# Editing a minibinder against a DRTGG domain-containing protein

Target, a DRTGG domain-containing protein from Mesoaciditogaceae: MLLSEITRIVEGKALWNFDDKDCDVCGATDMLSELLAVGRDGMLLISGMATSQLIKTADIVGVGGILIVRGKNIPEEMIELAKKYDIPLISTKLVMFTACGRLFCSGLSDINGTRFGY

Starting minibinder, 71 residues: MRLEIIMRLLEYLAERGKLMELYRIVRDSGDDKLEKVMEFLNKHAGGFQKFTDKDVEDTVTVVEVILDAMQ

Modelled complex:
Amino acid sequence: MLLSEITRIVEGKALWNFDDKDCDVCGATDMLSELLAVGRDGMLLISGMATSQLIKTADIVGVGGILIVRGKNIPEEMIELAKKYDIPLISTKLVMFTACGRLFCSGLSDINGTRFGY
Amino acid sequence: MRLEIIMRLLEYLAERGKLMELYRIVRDSGDDKLEKVMEFLNKHAGGFQKFTDKDVEDTVTVVEVILDAMQ
């Protein structure tokens, strides 16, 4: 699924001008240790953590894009770091459960390949 | 540096009894943290690979996440 379509589904906004690309796998966590343990190269990371440490950790894992939930104010430093690492960064006012639910029901998989209705 | 390589580095250090010293350096150091970790890795893991500044930064990032999870 293209990040532009993901952005529309979650009523979000892109926080910088990144190239559109596909993410088909999602992981959602507010714990950086969980991201290290179970994160997948190329996945969409869904998180409520608006920190530069999230961006640094996501880069190491090889995350394909980041969706920040709950309408968090995103520090300019975090946006600049995402640009530096070429990591798509999207925000939404939705809470994590709603964002995850919409994306899962739209056909995105979890980190184990589980999809809605399959 | 890729996450799988960082985890192999930490295992390499653990096998040599040096992992806890790395953790202490990362936990306890201030503004000189990256310099101290570079020196530590060159001394105790030179046989694993050569380290760039980015490799040290990435290693410190992963260790900081691990240490925070242990609290």
């Amino acid at each position: 699924m293209l990040l532009s379509e993901i952005t529309r589904i979650v009523e979000g906004k892109a926080l910088w001008n990144f190239d559109d690309k596909d993410c088909d796998v999602c992981g959602a966590t507010d714990m950086l240790s969980e991201l290290l343990a179970v994160g997948r190269d190329g996945m969409l990371l869904i998180s409520g953590m608006a920190t530069s440490q999230l961006i640094k950790t996501a880069d190491i894992v090889g995350v394909g894009g980041i969706l920040i939930v709950r309408g968090k104010n995103i520090p300019e430093e975090m946006i600049e770091l995402a640009k530096k690492y070429d990591i798509p960064l999207i925000s939404t006012k939705l809470v994590m459960f709603t964002a995850c639910g919409r994306l899962f029901c739209s056909g995105l998989s979890d980190i184990n390949g589980t999809r809605f209705g399959y | 540096m890729r996450l799988e390589i960082i985890m192999r580095l930490l295992e390499y250090l653990a096998e040599r009894g040096k992992l806890m010293e790395l953790y202490r350096i990362v936990r306890d150091s201030g503004d000189d943290k990256l310099e101290k970790v570079m020196e530590f890795l060159n001394k105790h893991a030179g046989g694993f690979q050569k380290f760039t500044d980015k490799d040290v930064e990435d290693t410190v990032t992963v260790v900081e996440v691990i240490l925070d999870a242990m609290q």

The target's site is mostly helical, with nonpolar Leu32, Leu36 and Ile60 alongside Ser33, Gln53, Lys56, Asp59 and Tyr85. The binder meets it with Leu3 from helix 1 and Lys54, Asp58, Thr61, Val62 and Val65 from helix 4. All complexes here are modeled, so every binding outcome is a prediction rather than a measurement.

Each design is made from, and compared with, the best so far, called the working design. Residues below are the binder's unless assigned to the target.

## Design 1

What does Leu3Met + Ile6Val + Asp58Glu + Glu64His do?

It underperforms badly in silico. Beforehand, Leu3 rests against target Leu36 and Ile60, and Asp58 against that same isoleucine, while Ile6 and Glu64 only graze the site. Afterward the binder cannot be placed reliably, so no single edit can be blamed.

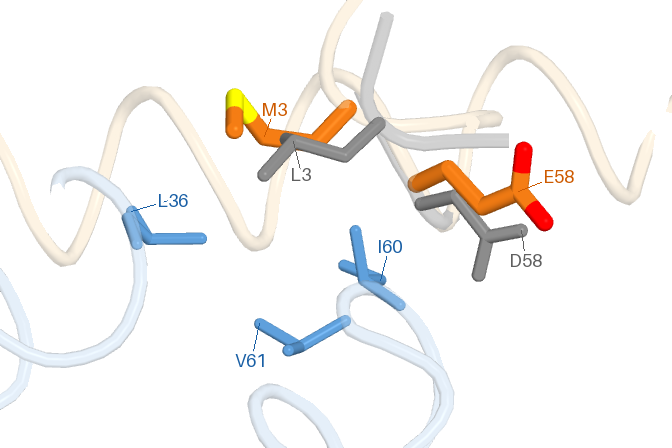
Leu3Met and Asp58Glu near target Leu36, Ile60 and Val61, with old side chains gray, new ones orange and target residues blue. Throughout, dashed lines are the polar contacts of just the one model drawn; some don't hold up in repeat predictions, and the text doesn't count them.

## Design 2

How does Glu4Pro + Ile5Ser + Thr59Val fare?

It outperforms the start in silico and becomes the working design. None of these positions keeps a contact with the target, before or after, but Leu3 gains a backbone-to-backbone hydrogen bond with target Ile60. Proline restricts the backbone and may reshape the start of helix 1, though its contribution is not isolated.

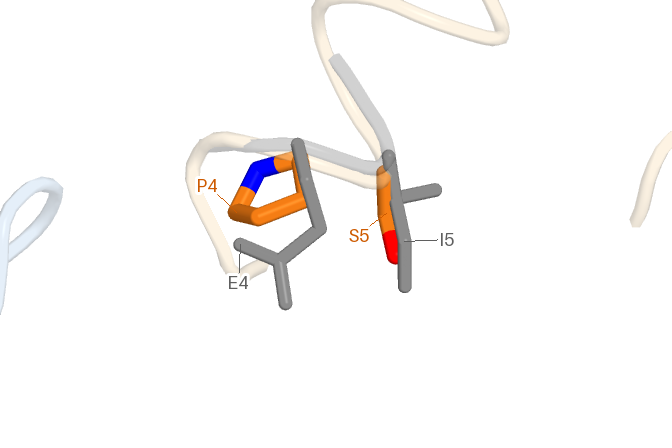
Glu4Pro and Ile5Ser, with no target residue near enough to draw.

## Design 3

What follows from Arg2Ser alone?

The edit is expected to reduce affinity and is dropped. Arg2 brushes target Ile60, whereas serine makes no lasting contact, and Leu3 loses its backbone hydrogen bond. Arginine may help hold this end of helix 1 in position.

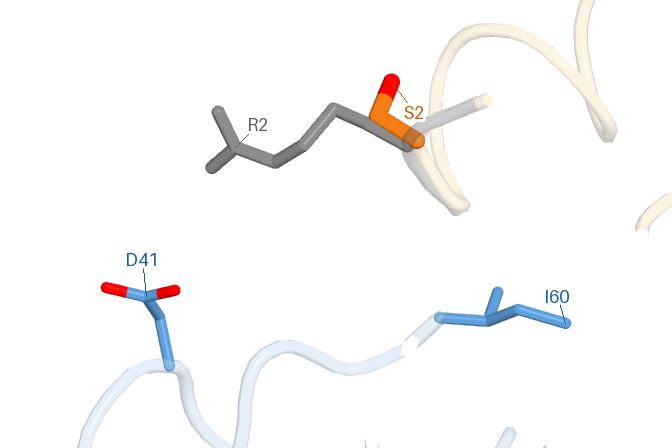
Arg2Ser beside target Asp41 and Ile60.

## Design 4

What about Leu3Asn + Glu57Val + Glu64Leu + Ala69Tyr?

This set is computed to be strongly unfavorable, and no dependable complex emerges. The three original helix 4 residues only skim target Tyr85, Gln53 and Ser33, respectively. Polar asparagine probably suits target Leu36 and Ile60 less well than leucine does, but the other edits may share the blame.

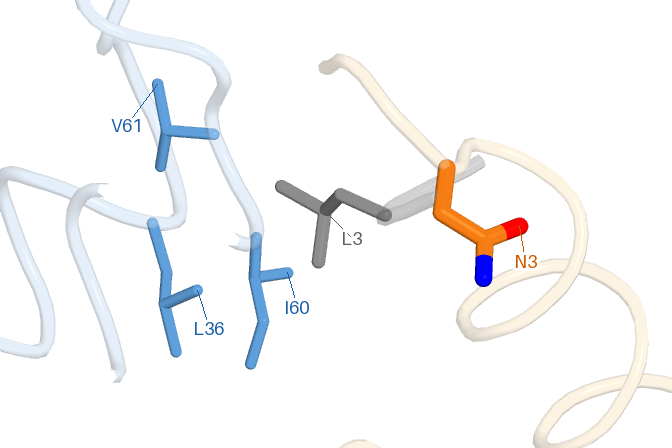
Leu3Asn with target Leu36, Ile60 and Val61.

## Design 5

How does helix 4 take Glu57Leu + Glu64Leu + Val65Ser + Ala69Val?

The design underperforms by a wide margin in silico, with its placement uncertain. Of the replaced residues, only Val65 sits firmly on the target, against Leu32, Ser33 and Leu36. Small, polar serine plausibly covers those leucines poorly, although four simultaneous edits obscure the cause.

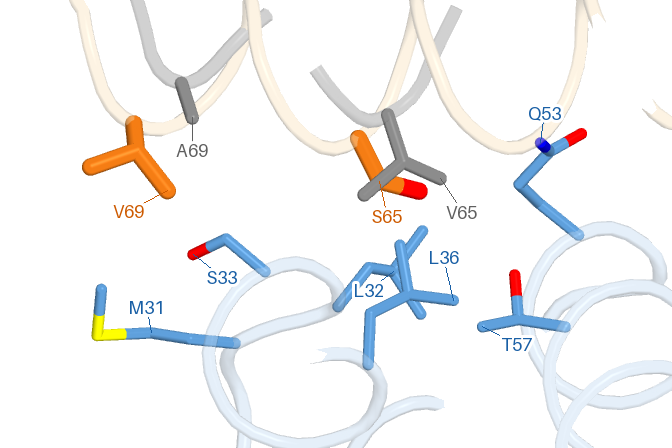
Val65Ser and Ala69Val facing target residues including Leu32, Ser33 and Leu36.

## Design 6

Where does Arg2Gln + Leu3Ile + Val62Ile lead?

It is expected to reduce affinity sharply, and gives no trustworthy binding geometry. Leu3 and Val62 both nestle against target Leu36 and Ile60 in the working design. Isoleucine keeps them nonpolar but alters branching or size, so shape may matter here; losing Arg2 could also contribute.

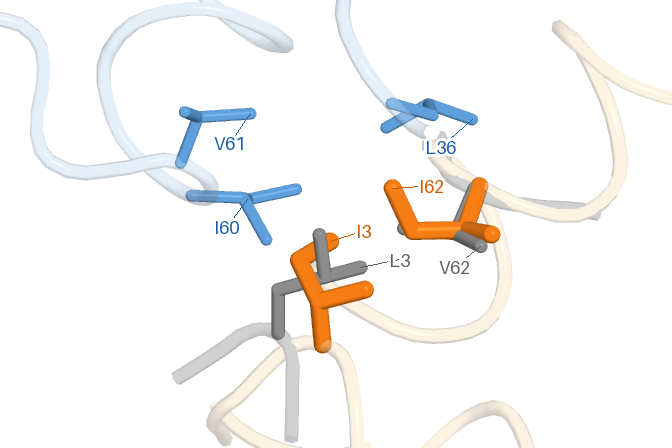
Leu3Ile and Val62Ile by target Leu36, Ile60 and Val61.

## Design 7

What happens with Asp58Glu by itself?

It is computed to be highly unfavorable. Like aspartate, glutamate lies against target Ile60 and near the negative charge of target Asp59. The losses are elsewhere: Leu3's backbone hydrogen bond, and Lys54's salt bridge to target Asp59 and packing against target Tyr85. One extra methylene may push the binder out of alignment.

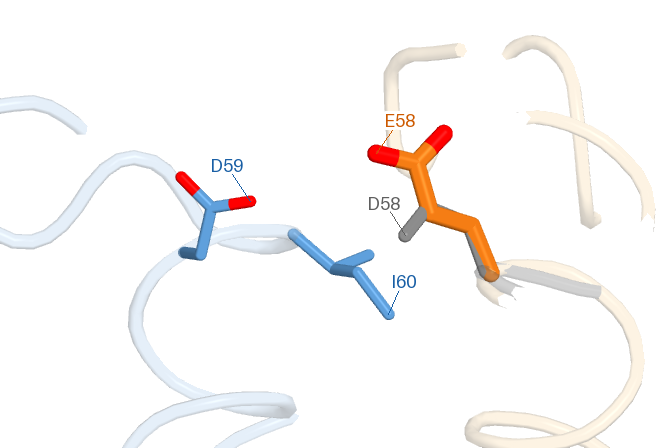
Asp58Glu next to target Asp59 and Ile60.

## Design 8

How does Arg2Asn + Ser5Thr + Tyr23Phe + Leu34Asp compare?

In silico, it underperforms the working design. Asparagine grazes target Ile60 as arginine does, and the other positions, in helices 1, 2 and 3, have no consistent target contact either way. The contacts leave this result unexplained.

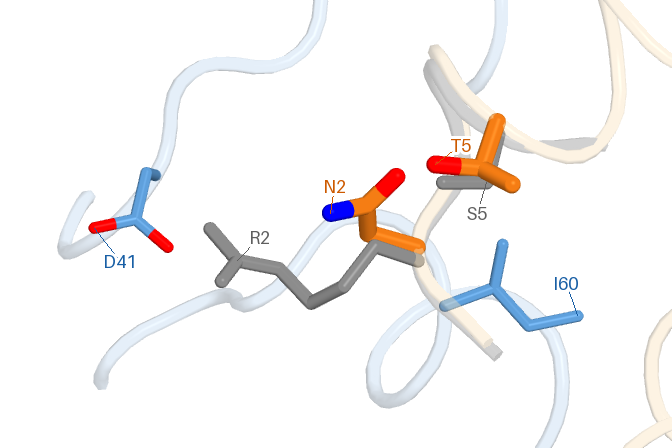
Arg2Asn and Ser5Thr with target Asp41 and Ile60.

## Design 9

What is the effect of Lys54Gln?

This edit is expected to reduce affinity. Lys54 forms a salt bridge with target Asp59 and leans on target Tyr85, while neutral glutamine retains only a faint touch on the tyrosine. Losing the charge pair is the likely cost.

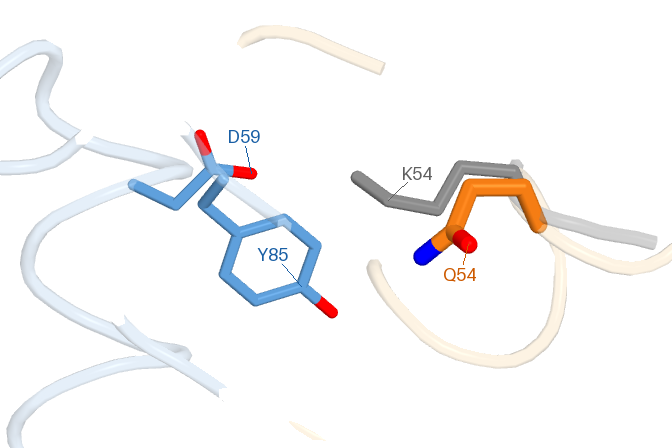
Lys54Gln opposite target Asp59 and Tyr85.

## Design 10

Does Ala69Thr help or hurt?

It is computed to be unfavorable. Near the end of helix 4, both residues just reach target Ser33, so the contacts offer no explanation. Threonine's greater bulk or weaker preference for helices might be responsible.

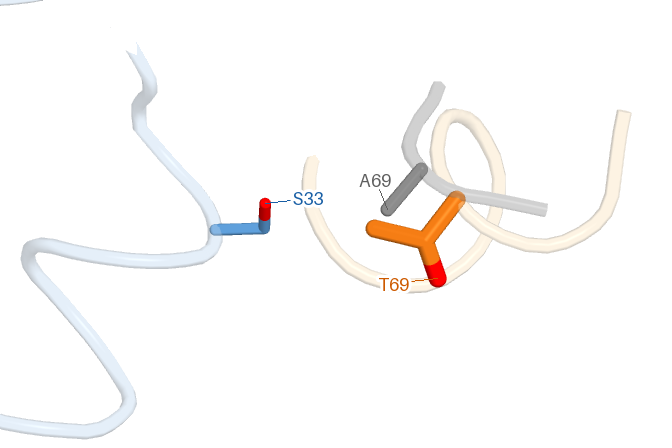
Ala69Thr beside target Ser33.

## Design 11

What comes of Met1Glu + Arg2Val + Leu3Phe?

The design underperforms severely in silico and has no reliable bound arrangement. All three original residues reach target Ile60, Leu3 most closely. A rigid aromatic ring may not fit where leucine does, though its effect cannot be separated from its neighbors'.

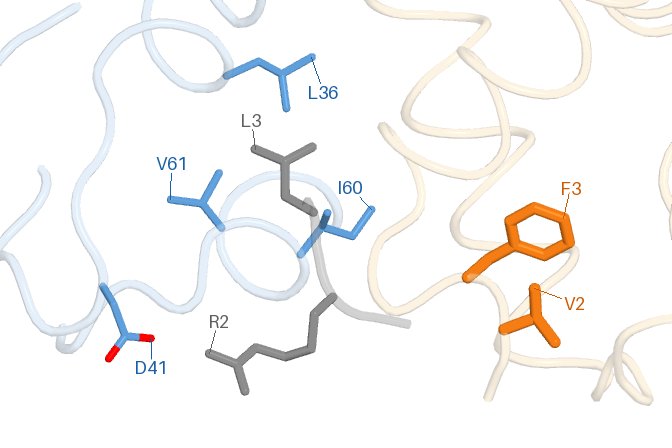
Leu3Phe and Arg2Val, overlaid on the working design's pose, with target Leu36, Asp41, Ile60 and Val61.

## Design 12

How does Asp58Tyr + Thr61Tyr + Glu64Phe + Val65Tyr turn out?

These edits are expected to reduce affinity greatly. In the working design, Thr61 lies against target Lys56 and Ile60, between the contacts of Asp58 and Val65. Four aromatic rings could overcrowd this face of helix 4, but the new complex is too uncertain to show it.

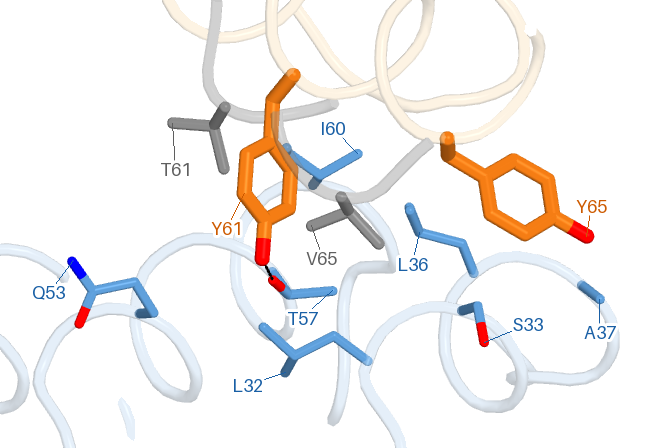
Thr61Tyr and Val65Tyr among target residues including Leu32, Leu36 and Ile60.

## Design 13

And Met1Phe + Asp58Glu + Val65Ile?

The combination is computed to be very unfavorable, with no credible docking. Asp58Glu, already costly alone, could account for that. Little can therefore be concluded about phenylalanine at the chain's tip, or isoleucine against target Leu32, Ser33 and Leu36.

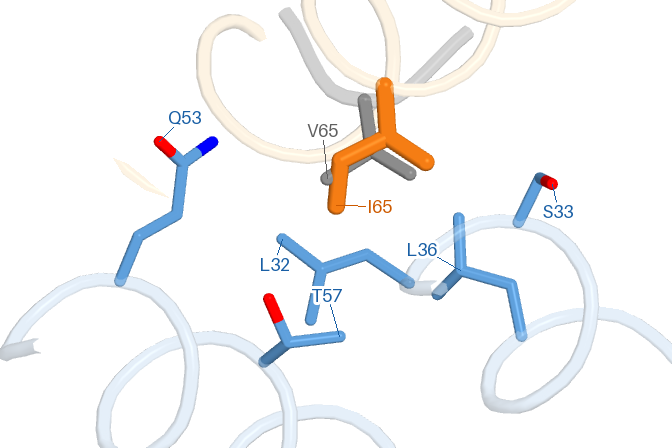
Val65Ile near target Leu32, Ser33, Leu36, Gln53 and Thr57.

## Design 14

What does Ala69Leu bring?

It underperforms heavily in silico. Leucine presses against target Ser33, which alanine hardly reaches, so added contact is not necessarily a gain. Together with the threonine result, this suggests little room for bulk beside that polar residue.

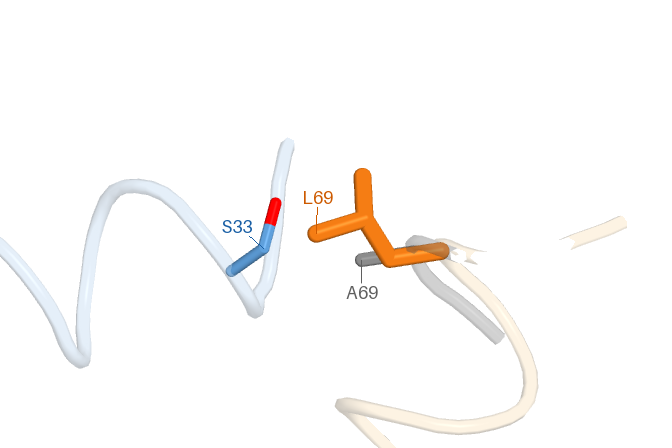
Ala69Leu with target Ser33.

## Design 15

Which way does Arg2Gln + Ile6Gly + Ala69Ser go?

It is expected to reduce affinity, leaving design 2 as the working design. Positions 2 and 6 lose their light contact with target Ile60, while Ser69 still skims target Ser33. Leu3 loses both its backbone hydrogen bond and its packing against target Leu36. Flexible glycine, the missing arginine or both may loosen helix 1.

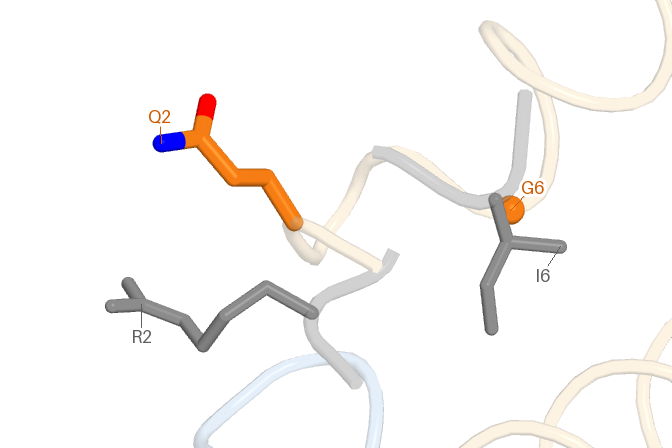
Arg2Gln and Ile6Gly, with the old binder overlaid on the new pose and no target residue near enough to draw.

## Design 16

What results from Met1Gly?

The edit is expected to enhance affinity and joins the working design. Methionine only brushes target Ile60, whereas glycine's backbone hydrogen-bonds to target Asp41. Arg2 gains a salt bridge with target Asp59 and a backbone-to-backbone hydrogen bond with target Ile60. Lys54 trades packing for a hydrogen bond to target Tyr85, and Val62 no longer rests on target Leu36. Removing the side chain may let the terminus settle closer.

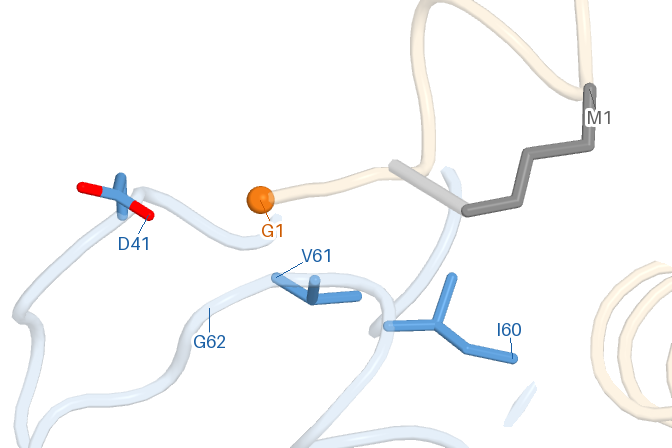
Met1Gly, with the old binder overlaid on the new pose, near target Asp41, Ile60, Val61 and Gly62.

## Design 17

How does Ala14Glu + Lys36Leu + Lys43Arg + Lys50Arg perform?

It is computed to be favorable and becomes the working design. These positions, in helix 1, helix 3 and a loop, make no sustained target contact before or after. The contacts do not explain the gain, which might arise within the binder's own fold.

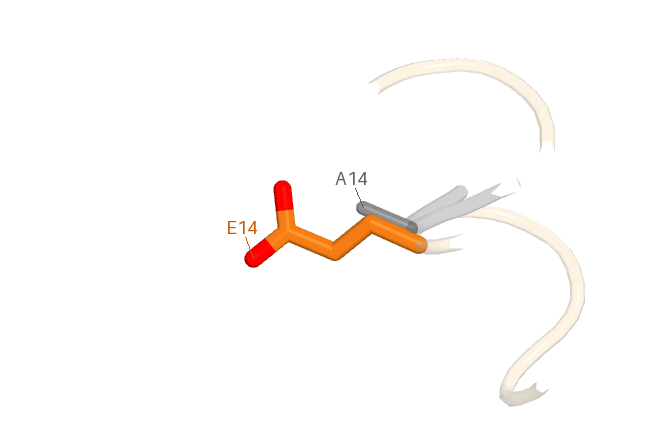
Ala14Glu, with no target residue in drawing range.

## What the target wants

Design 17 is the best overall and far outperforms the start in silico. It carries Met1Gly + Glu4Pro + Ile5Ser + Ala14Glu + Lys36Leu + Lys43Arg + Lys50Arg + Thr59Val.

Final sequence: GRLPSIMRLLEYLEERGKLMELYRIVRDSGDDKLELVMEFLNRHAGGFQRFTDKDVEDVVTVVEVILDAMQ

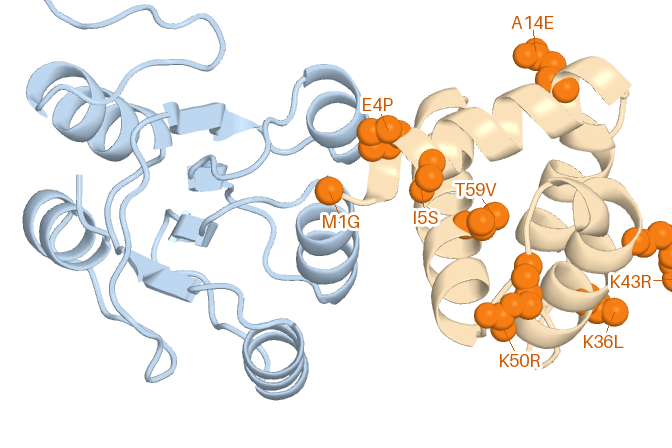
The final complex, with the target pale blue, the binder pale orange and side chains that differ from the start as orange spheres.

At the binder's N-terminus, the predictions favor close backbone contact: Gly1 bonded to target Asp41, and Arg2 and Leu3 bonded to target Ile60. They also favor positive side chains at positions 2 and 54, both paired with target Asp59.

The target's nonpolar patch of Leu32, Leu36 and Ile60 is covered by the modestly sized Leu3, Thr61, Val62 and Val65. Every design altering them fares far worse in silico, though always with other edits present, so the predictions favor keeping their shapes over polar, aromatic or even similar aliphatic replacements.

Single edits give the clearest predicted warnings: avoid lengthening Asp58 to glutamate, enlarging Ala69, or removing the charge of Arg2 or Lys54.